Interviewer: The target is a STAS domain-containing protein from an unclassified Rhizobium, possibly just one domain of it.

Its sequence is: MSGKAMKKLSLEKILDLNEASALHGKLMSMRGSDLAIDGSAVERCGALCIQVLMSASKTWEQEKLSFKFSNISDALVKTMQLIGVNHEMMLAKESKQ

The starting nanobody is: QVQLQESGGGLVQPGGSLRLSCTASESTDGILTMGWYRQISGKERELVARIGIATGSTDYSDSVKGRFTITRDNTKNTVYLQMNSLKRGDTAVYYCNAFLFRGGRISDIWGQGTQVTVSS

Backbone model:
């Protein structure tokens, strides 16, 4: 039986501006393996930390590795939905050109 | 691409019940939540009920609390909305939604919508 191929990262309760650099560094140190994110503890997440997570998700996809949430809090989902609305509005503007 | 197949709408009398279902066409990888929004004629689409695919955690609009129940069957990639004690004000097109986080993108996937009509 193969050993554990997937790495795990548990997100902290508060992910505001001060946490973005540490989150980025942690994610970069975990490159090269499938990654499961436990976001169940998150109570507040700022837009910069969401952007760090989105950028990491893109990096993992480019390297053909899995980047998945194994668990996610309601607060984090709601924040991601708000960010997603803004992103889709920007894409719609570009497609009209 | 994930597609959503909906069923279960129709015409019912006030006080009656309906059950909606929504099945994702592929693996739920990257789907964080599934649920229903509705569009009452002349109004914007609004959340009705949502369930976390991994957690089973639920969120309901105040207007349906106690009357509607969302559940999941992860073995069938399906969520269900049980609608009890239906009122004329519940008449709307109900859209299944899946919220996806994958490949650096956040997106909503929508079903085609199903009509629910509550009328005597």
């Amino acid at each position: 039986m193969s050993g554990k191929a997937m790495k795990k990262l548990s997100l902290e309760k508060i992910l505001d501006l001060n946490e973005a650099s540490a989150l980025h560094g942690k994610l970069m140190s975990m490159r090269g393996s499938d990654l499961a994110i436990d976001g169940s503890a998150v109570e507040r997440c700022g837009a910069l930390c969401i952007q760090v997570l989105m950028s990491a998700s893109k990096t993992w996809e480019q390297e053909k590795l899995s980047f998945k949430f194994s668990n996610i809090s309601d607060a984090l989902v709601k924040t991601m939905q708000l960010i997603g609305v803004n992103h889709e509005m920007m894409l719609a503007k570009e497609s009209k050109q | 691409q994930v597609q959503l197949q909906e069923s279960g709408g129709g015409l019912v009398q006030p006080g009656g019940s309906l059950r909606l279902s929504c099945t994702a066409s592929e693996s739920t990888d990257g789907i964080l939540t599934m649920g229903w929004y509705r569009q009452i004629s002349g109004k914007e689409r609004e959340l009705v009920a949502r369930i976390g695919i991994a957690t089973g955690s639920t969120d309901y609009s105040d207007s349906v609390k106690g009357r509607f129940t969302i559940t999941r069957d992860n073995t069938k990639n399906t969520v269900y909305l049980q609608m009890n004690s239906l009122k004329r004000g519940d008449t709307a097109v109900y859209y299944c939604n899946a919220f996806l986080f994958r490949g650096g993108r956040i997106s909503d996937i929508w079903g085609q919508g199903t009509q629910v009509t509550v009328s005597s």

Both are numbered sequentially, without an antibody scheme. Where is the site?

Designer: It spans two helical stretches and a neighboring strand and loop. The target's Leu53, Met54, Phe67, Phe69 and Met80 form a hydrophobic patch, with polar residues around it. Every structure and outcome here is a computed prediction, not a measurement.

Interviewer: The backbone of the binder's Gly104, in CDR3, hydrogen-bonds to the target's Ser57. Is G104K expected to enhance or reduce affinity?

Designer: It is expected to reduce it sharply, and no reliable pose emerges. Lysine may crowd the helix or disturb the loop's shape.

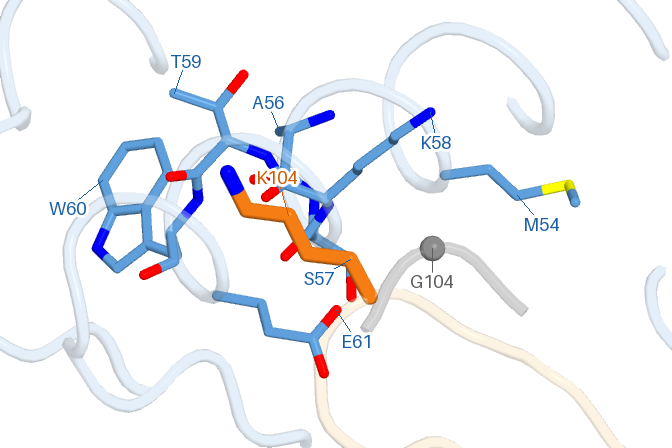
G104K laid onto the earlier pose near the target's Ser57 and Lys58, with the old side chain gray, the new one orange and target residues blue. Dashes in these pictures mark polar contacts in a single prediction; some don't hold up in repeat predictions, and the text doesn't count them.

Interviewer: The binder's Asp108, also in CDR3, has no consistent contact. Does D108N retain, exceed or fall short of the incumbent, our best design so far?

Designer: It exceeds it in predicted binding and becomes the incumbent. Asn108 makes a hydrogen bond, involving backbone, with the target's Glu88. Removing a negative charge probably eases the approach to that glutamate.

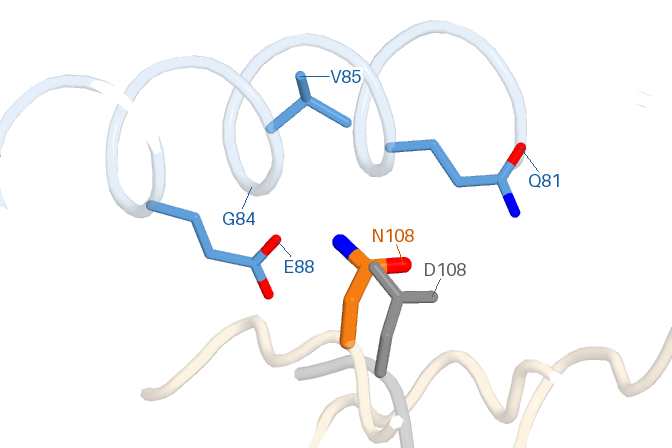
D108N with the target's Gly84, Val85 and Glu88.

Interviewer: In CDR2, the binder's Ala54 grazes the target's Ser70. Should A54S keep, gain or lose binding?

Designer: It is likely to keep about the same binding, so the incumbent stays. Serine hydrogen-bonds to the target's Asn71, but the binder's Arg50 loses its bond to Gln81, perhaps cancelling the benefit.

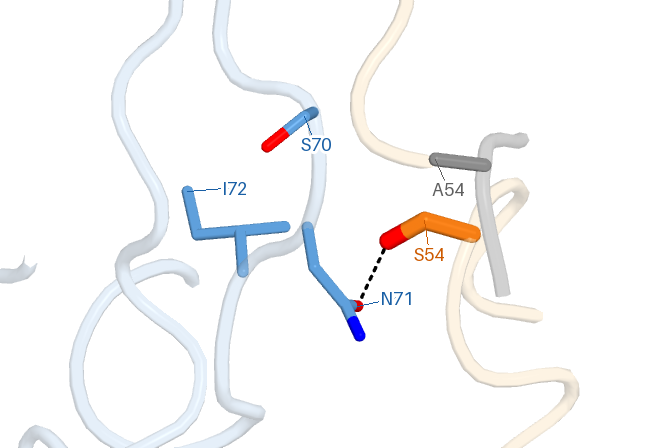
A54S with the target's Ser70, Asn71 and Ile72.

Interviewer: In the incumbent, that CDR2 arginine bonds to the target's Gln81 and lies near its Lys78. What is expected of R50Q?

Designer: Enhanced affinity, and the mutation carries forward. Glutamine preserves the hydrogen bond while presumably relieving repulsion between two positive charges.

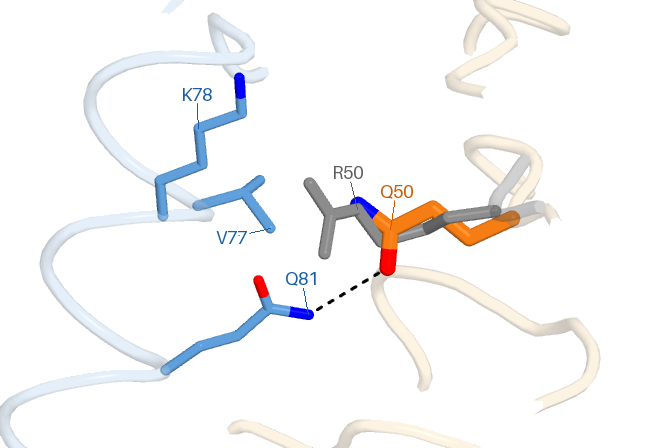
R50Q with the target's Lys78 and Gln81.

Interviewer: The binder's Phe99, in CDR3, rests against the target's Met80 and Gln81. How does F99Q compare with the incumbent?

Designer: Its predicted binding falls far short, with no dependable pose. A polar amide probably cannot replace the ring's nonpolar packing.

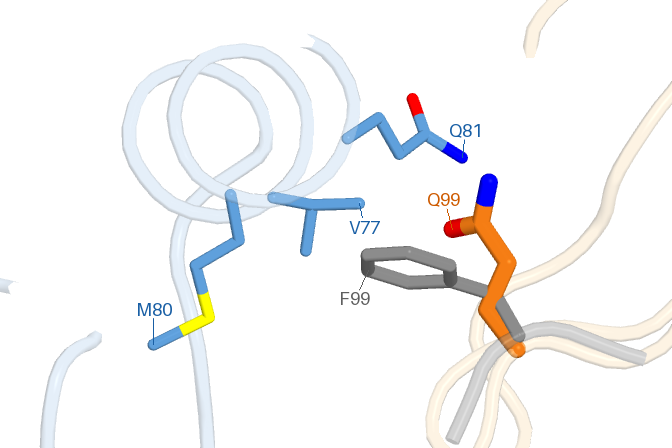
F99Q laid onto the earlier pose, with the target's Met80 and Gln81.

Interviewer: Back to the binder's Gly104 and its backbone bond to the target's Ser57. Does G104Y keep, gain or lose binding?

Designer: It is likely to lose binding. Tyrosine lies against the target's Met54, Ser55 and Lys58, and the binder's Leu32 gains contact with Ile72. But the backbone bond goes, the binder's Phe101 leaves Ser57 and Phe67, and its Asp59 loses a salt bridge to Lys78. The new packing seems to unsettle the existing fit.

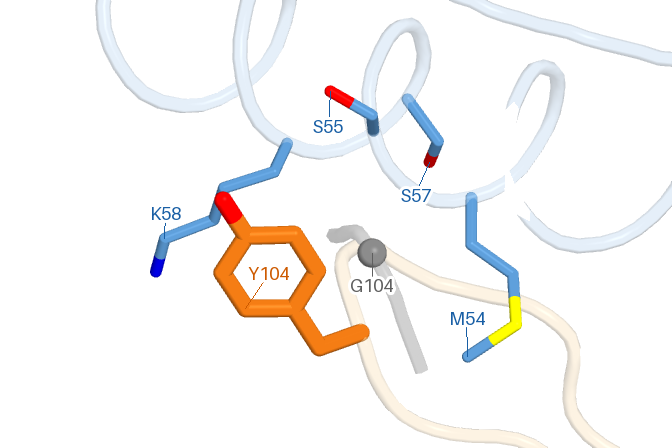
G104Y with the target's Met54, Ser55, Ser57 and Lys58.

Interviewer: Would F99L, replacing the binder's ring against the target's Met80 and Gln81, enhance or reduce affinity?

Designer: A large reduction is expected, and the pose is uncertain. Hydrophobicity alone seems insufficient, so the flat ring's shape may matter.

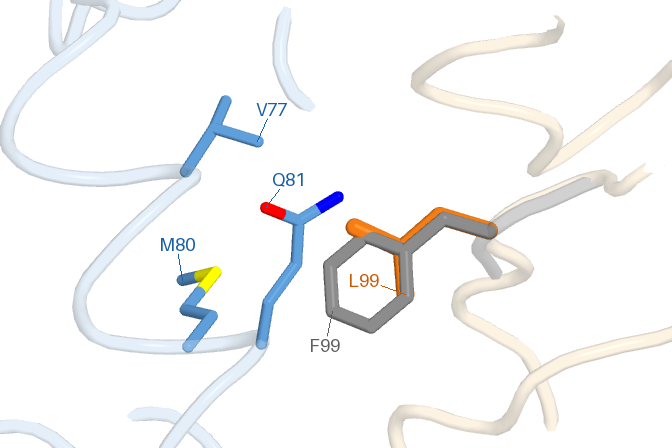
F99L laid onto the earlier pose, with the target's Val77, Met80 and Gln81.

Interviewer: In CDR1, the binder's Asp29 touches the target's Lys68 and forms a salt bridge with it. Where does D29W stand against the incumbent?

Designer: It exceeds it in predicted binding and takes its place. The salt bridge is gone, but tryptophan still contacts Lys68. A broad ring along the lysine's hydrocarbon stem may be worth more than an exposed charge pair.

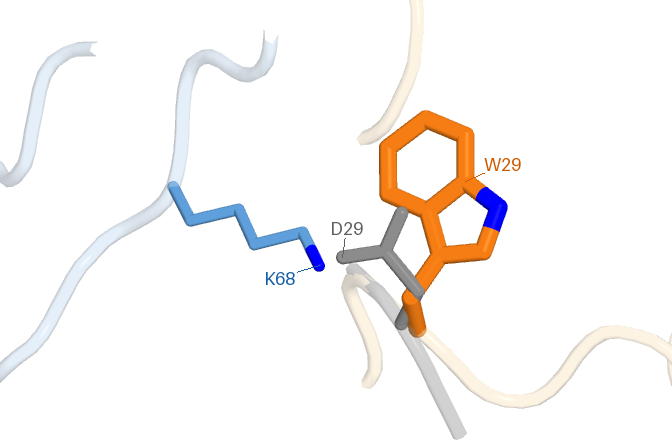
D29W with the target's Lys68.

Interviewer: The binder's Phe101, in CDR3, nestles among the target's Leu53, Met54, Ser57, Phe67, Phe69 and Met80. Is F101L likely to keep, gain or lose binding?

Designer: It is likely to lose a great deal. Of those residues, leucine reaches only Met54 and Ser57. The binder's Gly103 gains a backbone bond to Glu61, which apparently cannot compensate for an underfilled pocket.

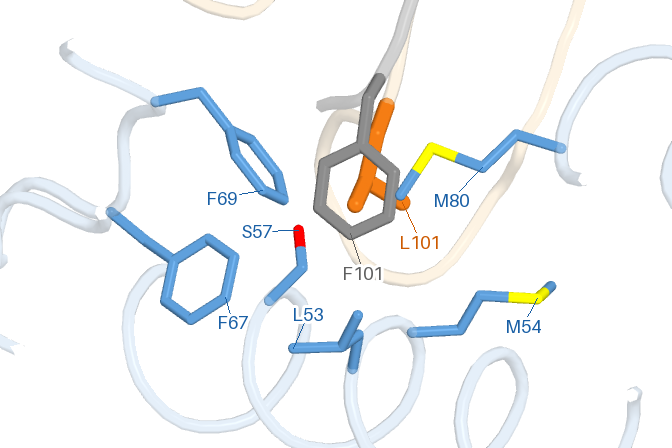
F101L with the target's Leu53, Met54, Phe67, Phe69 and Met80.

Interviewer: What is the expected effect of G104V, at the binder glycine that bonds to the target's Ser57?

Designer: Much lower affinity. Valine touches the target's Lys58, and the binder's Thr55 meets Asn71, but the glycine's bond and Phe101's contact with Phe67 disappear. Again the loop appears displaced.

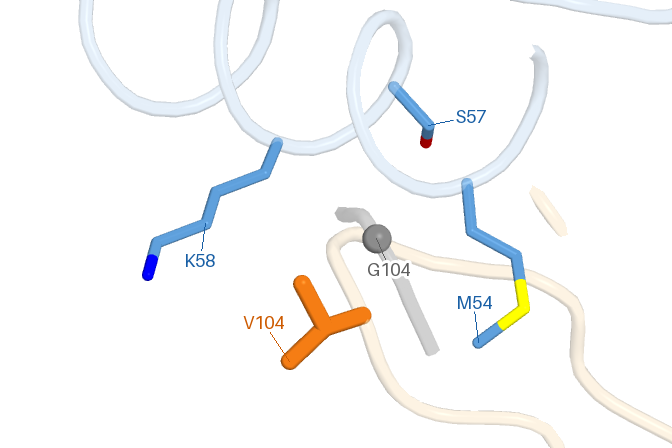
G104V with the target's Met54, Ser57 and Lys58.

Interviewer: F101R replaces the binder's ring in the hydrophobic patch. Does it retain, exceed or fall short of the incumbent's binding?

Designer: It is predicted to fall far short, without a credible pose. Burying a charge among nonpolar side chains is probably costly.

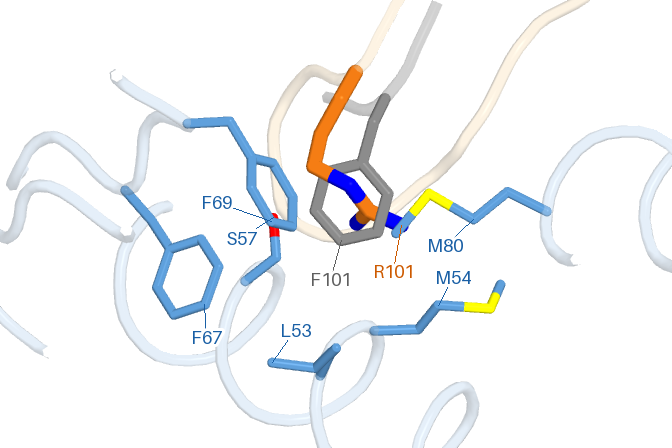
F101R laid onto the earlier pose, with the target's Leu53, Phe67, Phe69 and Met80.

Interviewer: The binder's Gln50 hydrogen-bonds to the target's Gln81. Does Q50H keep, gain or lose binding?

Designer: A heavy loss is likely. Histidine finds no lasting contact. Arginine and glutamine can both make that bond, so the shorter, stiffer side chain may lack the reach.

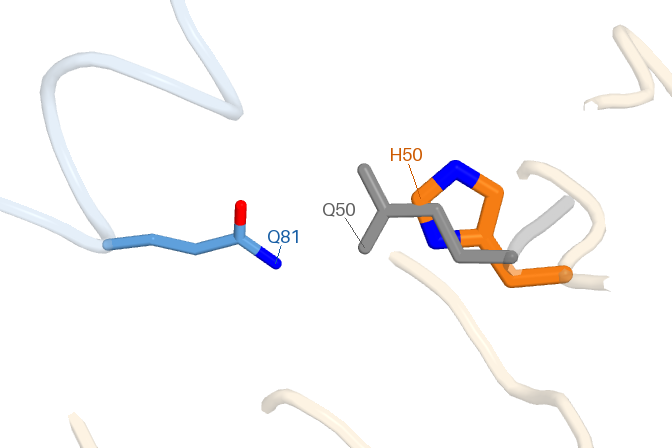
Q50H with the target's Gln81.

Interviewer: F99Y adds a hydroxyl to the binder's ring beside the target's Met80 and Gln81. Enhancing or reducing?

Designer: It is expected to be strongly reducing, with no trustworthy pose. The hydroxyl may lack room or a partner. Together with glutamine and leucine, this suggests a close fit to phenylalanine.

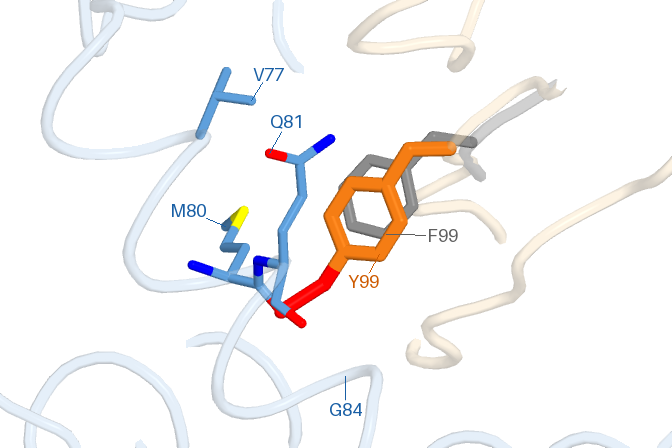
F99Y with the target's Val77, Met80, Gln81 and Gly84.

Interviewer: The binder's Leu32, in CDR1, leans on the target's Ile72. How does L32D measure up?

Designer: It falls far short in predicted binding, and its placement is unresolved. Aspartate presumably sacrifices nonpolar contact and puts a charge against a greasy surface.

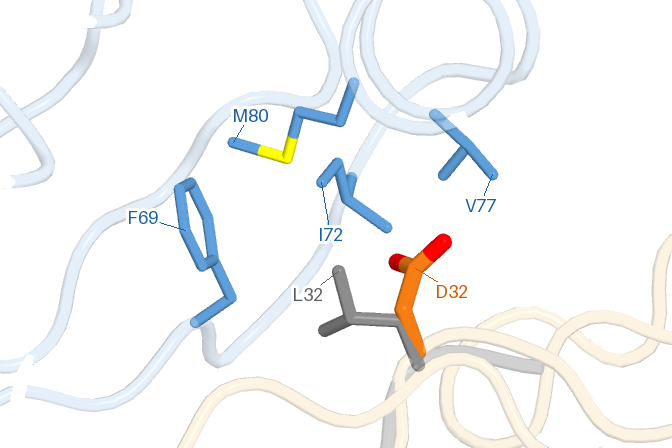
L32D laid onto the earlier pose, with the target's Phe69, Ile72 and Val77.

Interviewer: G104S puts a small side chain on the binder glycine bonded to the target's Ser57. Keep, gain or lose?

Designer: It is likely to lose substantially. Serine touches the target's Lys58, and the backbone bond vanishes. Since bulky tyrosine does less harm, size alone cannot explain this position. The loop may need a backbone conformation that glycine adopts most easily.

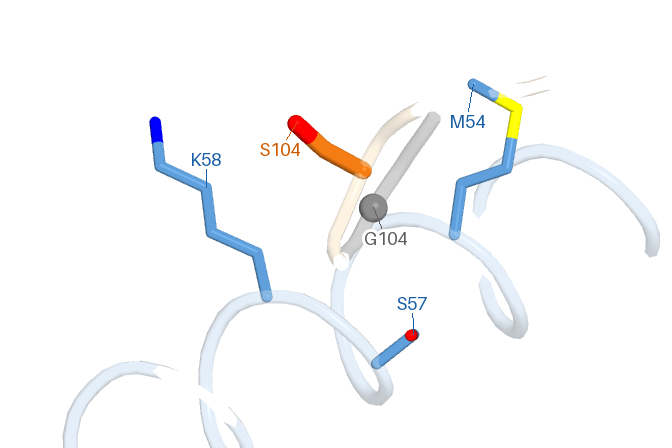
G104S with the target's Met54, Ser57 and Lys58.

Interviewer: The binder's Ala54 now has no stable contact. Is A54S, on this incumbent, expected to enhance or reduce affinity?

Designer: It is expected to enhance it, giving a new incumbent. This time serine bonds to the backbone of the target's Ile72, and the bond to Gln81 survives. The same mutation was neutral before R50Q and D29W, so its value seems to depend on context.

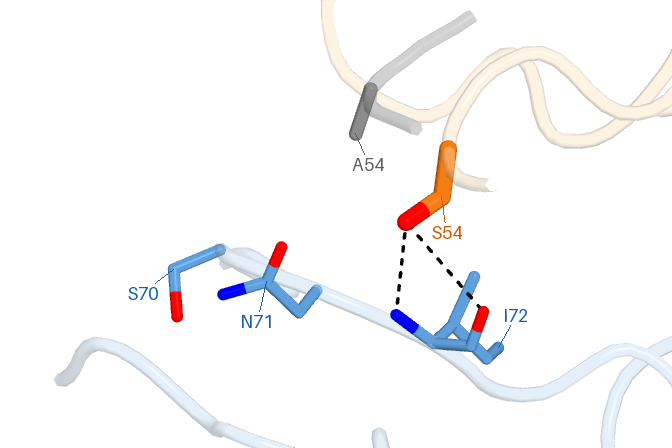
A54S with the target's Ser70, Asn71 and Ile72.

Interviewer: Next door, the binder's Thr55 sits against the target's Asp74 and hydrogen-bonds to it. How does T55I compare?

Designer: It falls short in predicted binding. Isoleucine contacts the target's Asn71 instead, and the binder's Leu32 loses touch with Val77. The aspartate probably needs the hydroxyl as a partner.

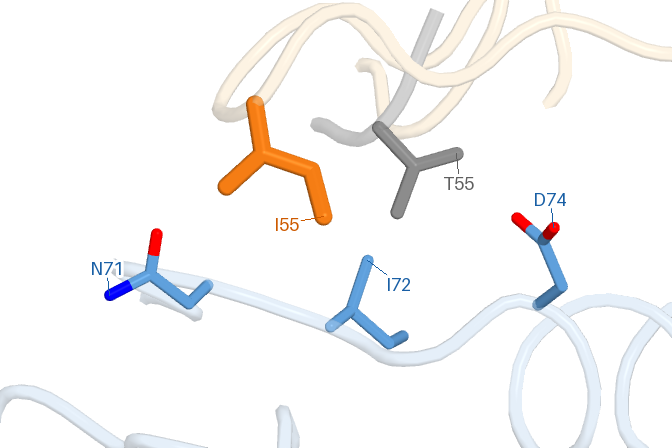
T55I with the target's Asn71, Ile72 and Asp74.

Interviewer: Which design is best overall?

Designer: The one carrying D29W, R50Q, A54S and D108N. It is predicted to bind far better than the start, with a confidently modelled interface.

Its sequence is: QVQLQESGGGLVQPGGSLRLSCTASESTWGILTMGWYRQISGKERELVAQIGISTGSTDYSDSVKGRFTITRDNTKNTVYLQMNSLKRGDTAVYYCNAFLFRGGRISNIWGQGTQVTVSS

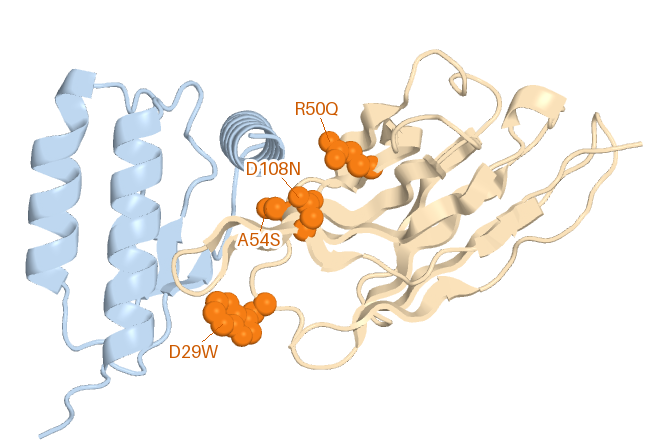
The final complex, with the target pale blue, the binder pale orange and the side chains that differ from the start as orange spheres.

Interviewer: What does this target want from a binder?

Designer: The predictions favor a hydrophobic core on the binder: Phe101 filling the pocket, Phe99 against the target's Met80 and Gln81, and Leu32 against Ile72 and Val77. Ile106 also covers the target's Met54 and Met80, though it is never varied. The binder's Gly103 and Gly104 bring the backbone up to the target's Ser57.

Around that core, they favor the binder's Trp29 on Lys68 and neutral hydrogen-bonding residues: Gln50 for Gln81, Ser54 for the Ile72 backbone, Thr55 for Asp74 and Asn108 for Glu88. The binder's Ser57 and Asp59, also unvaried, pair with the target's Asp74 and Lys78.

They disfavor replacing either phenylalanine, even conservatively, adding a side chain at 104, burying charge in the core, losing the hydrogen bonds at 50 and 55, and placing like charges near the target's Lys78 or Glu88.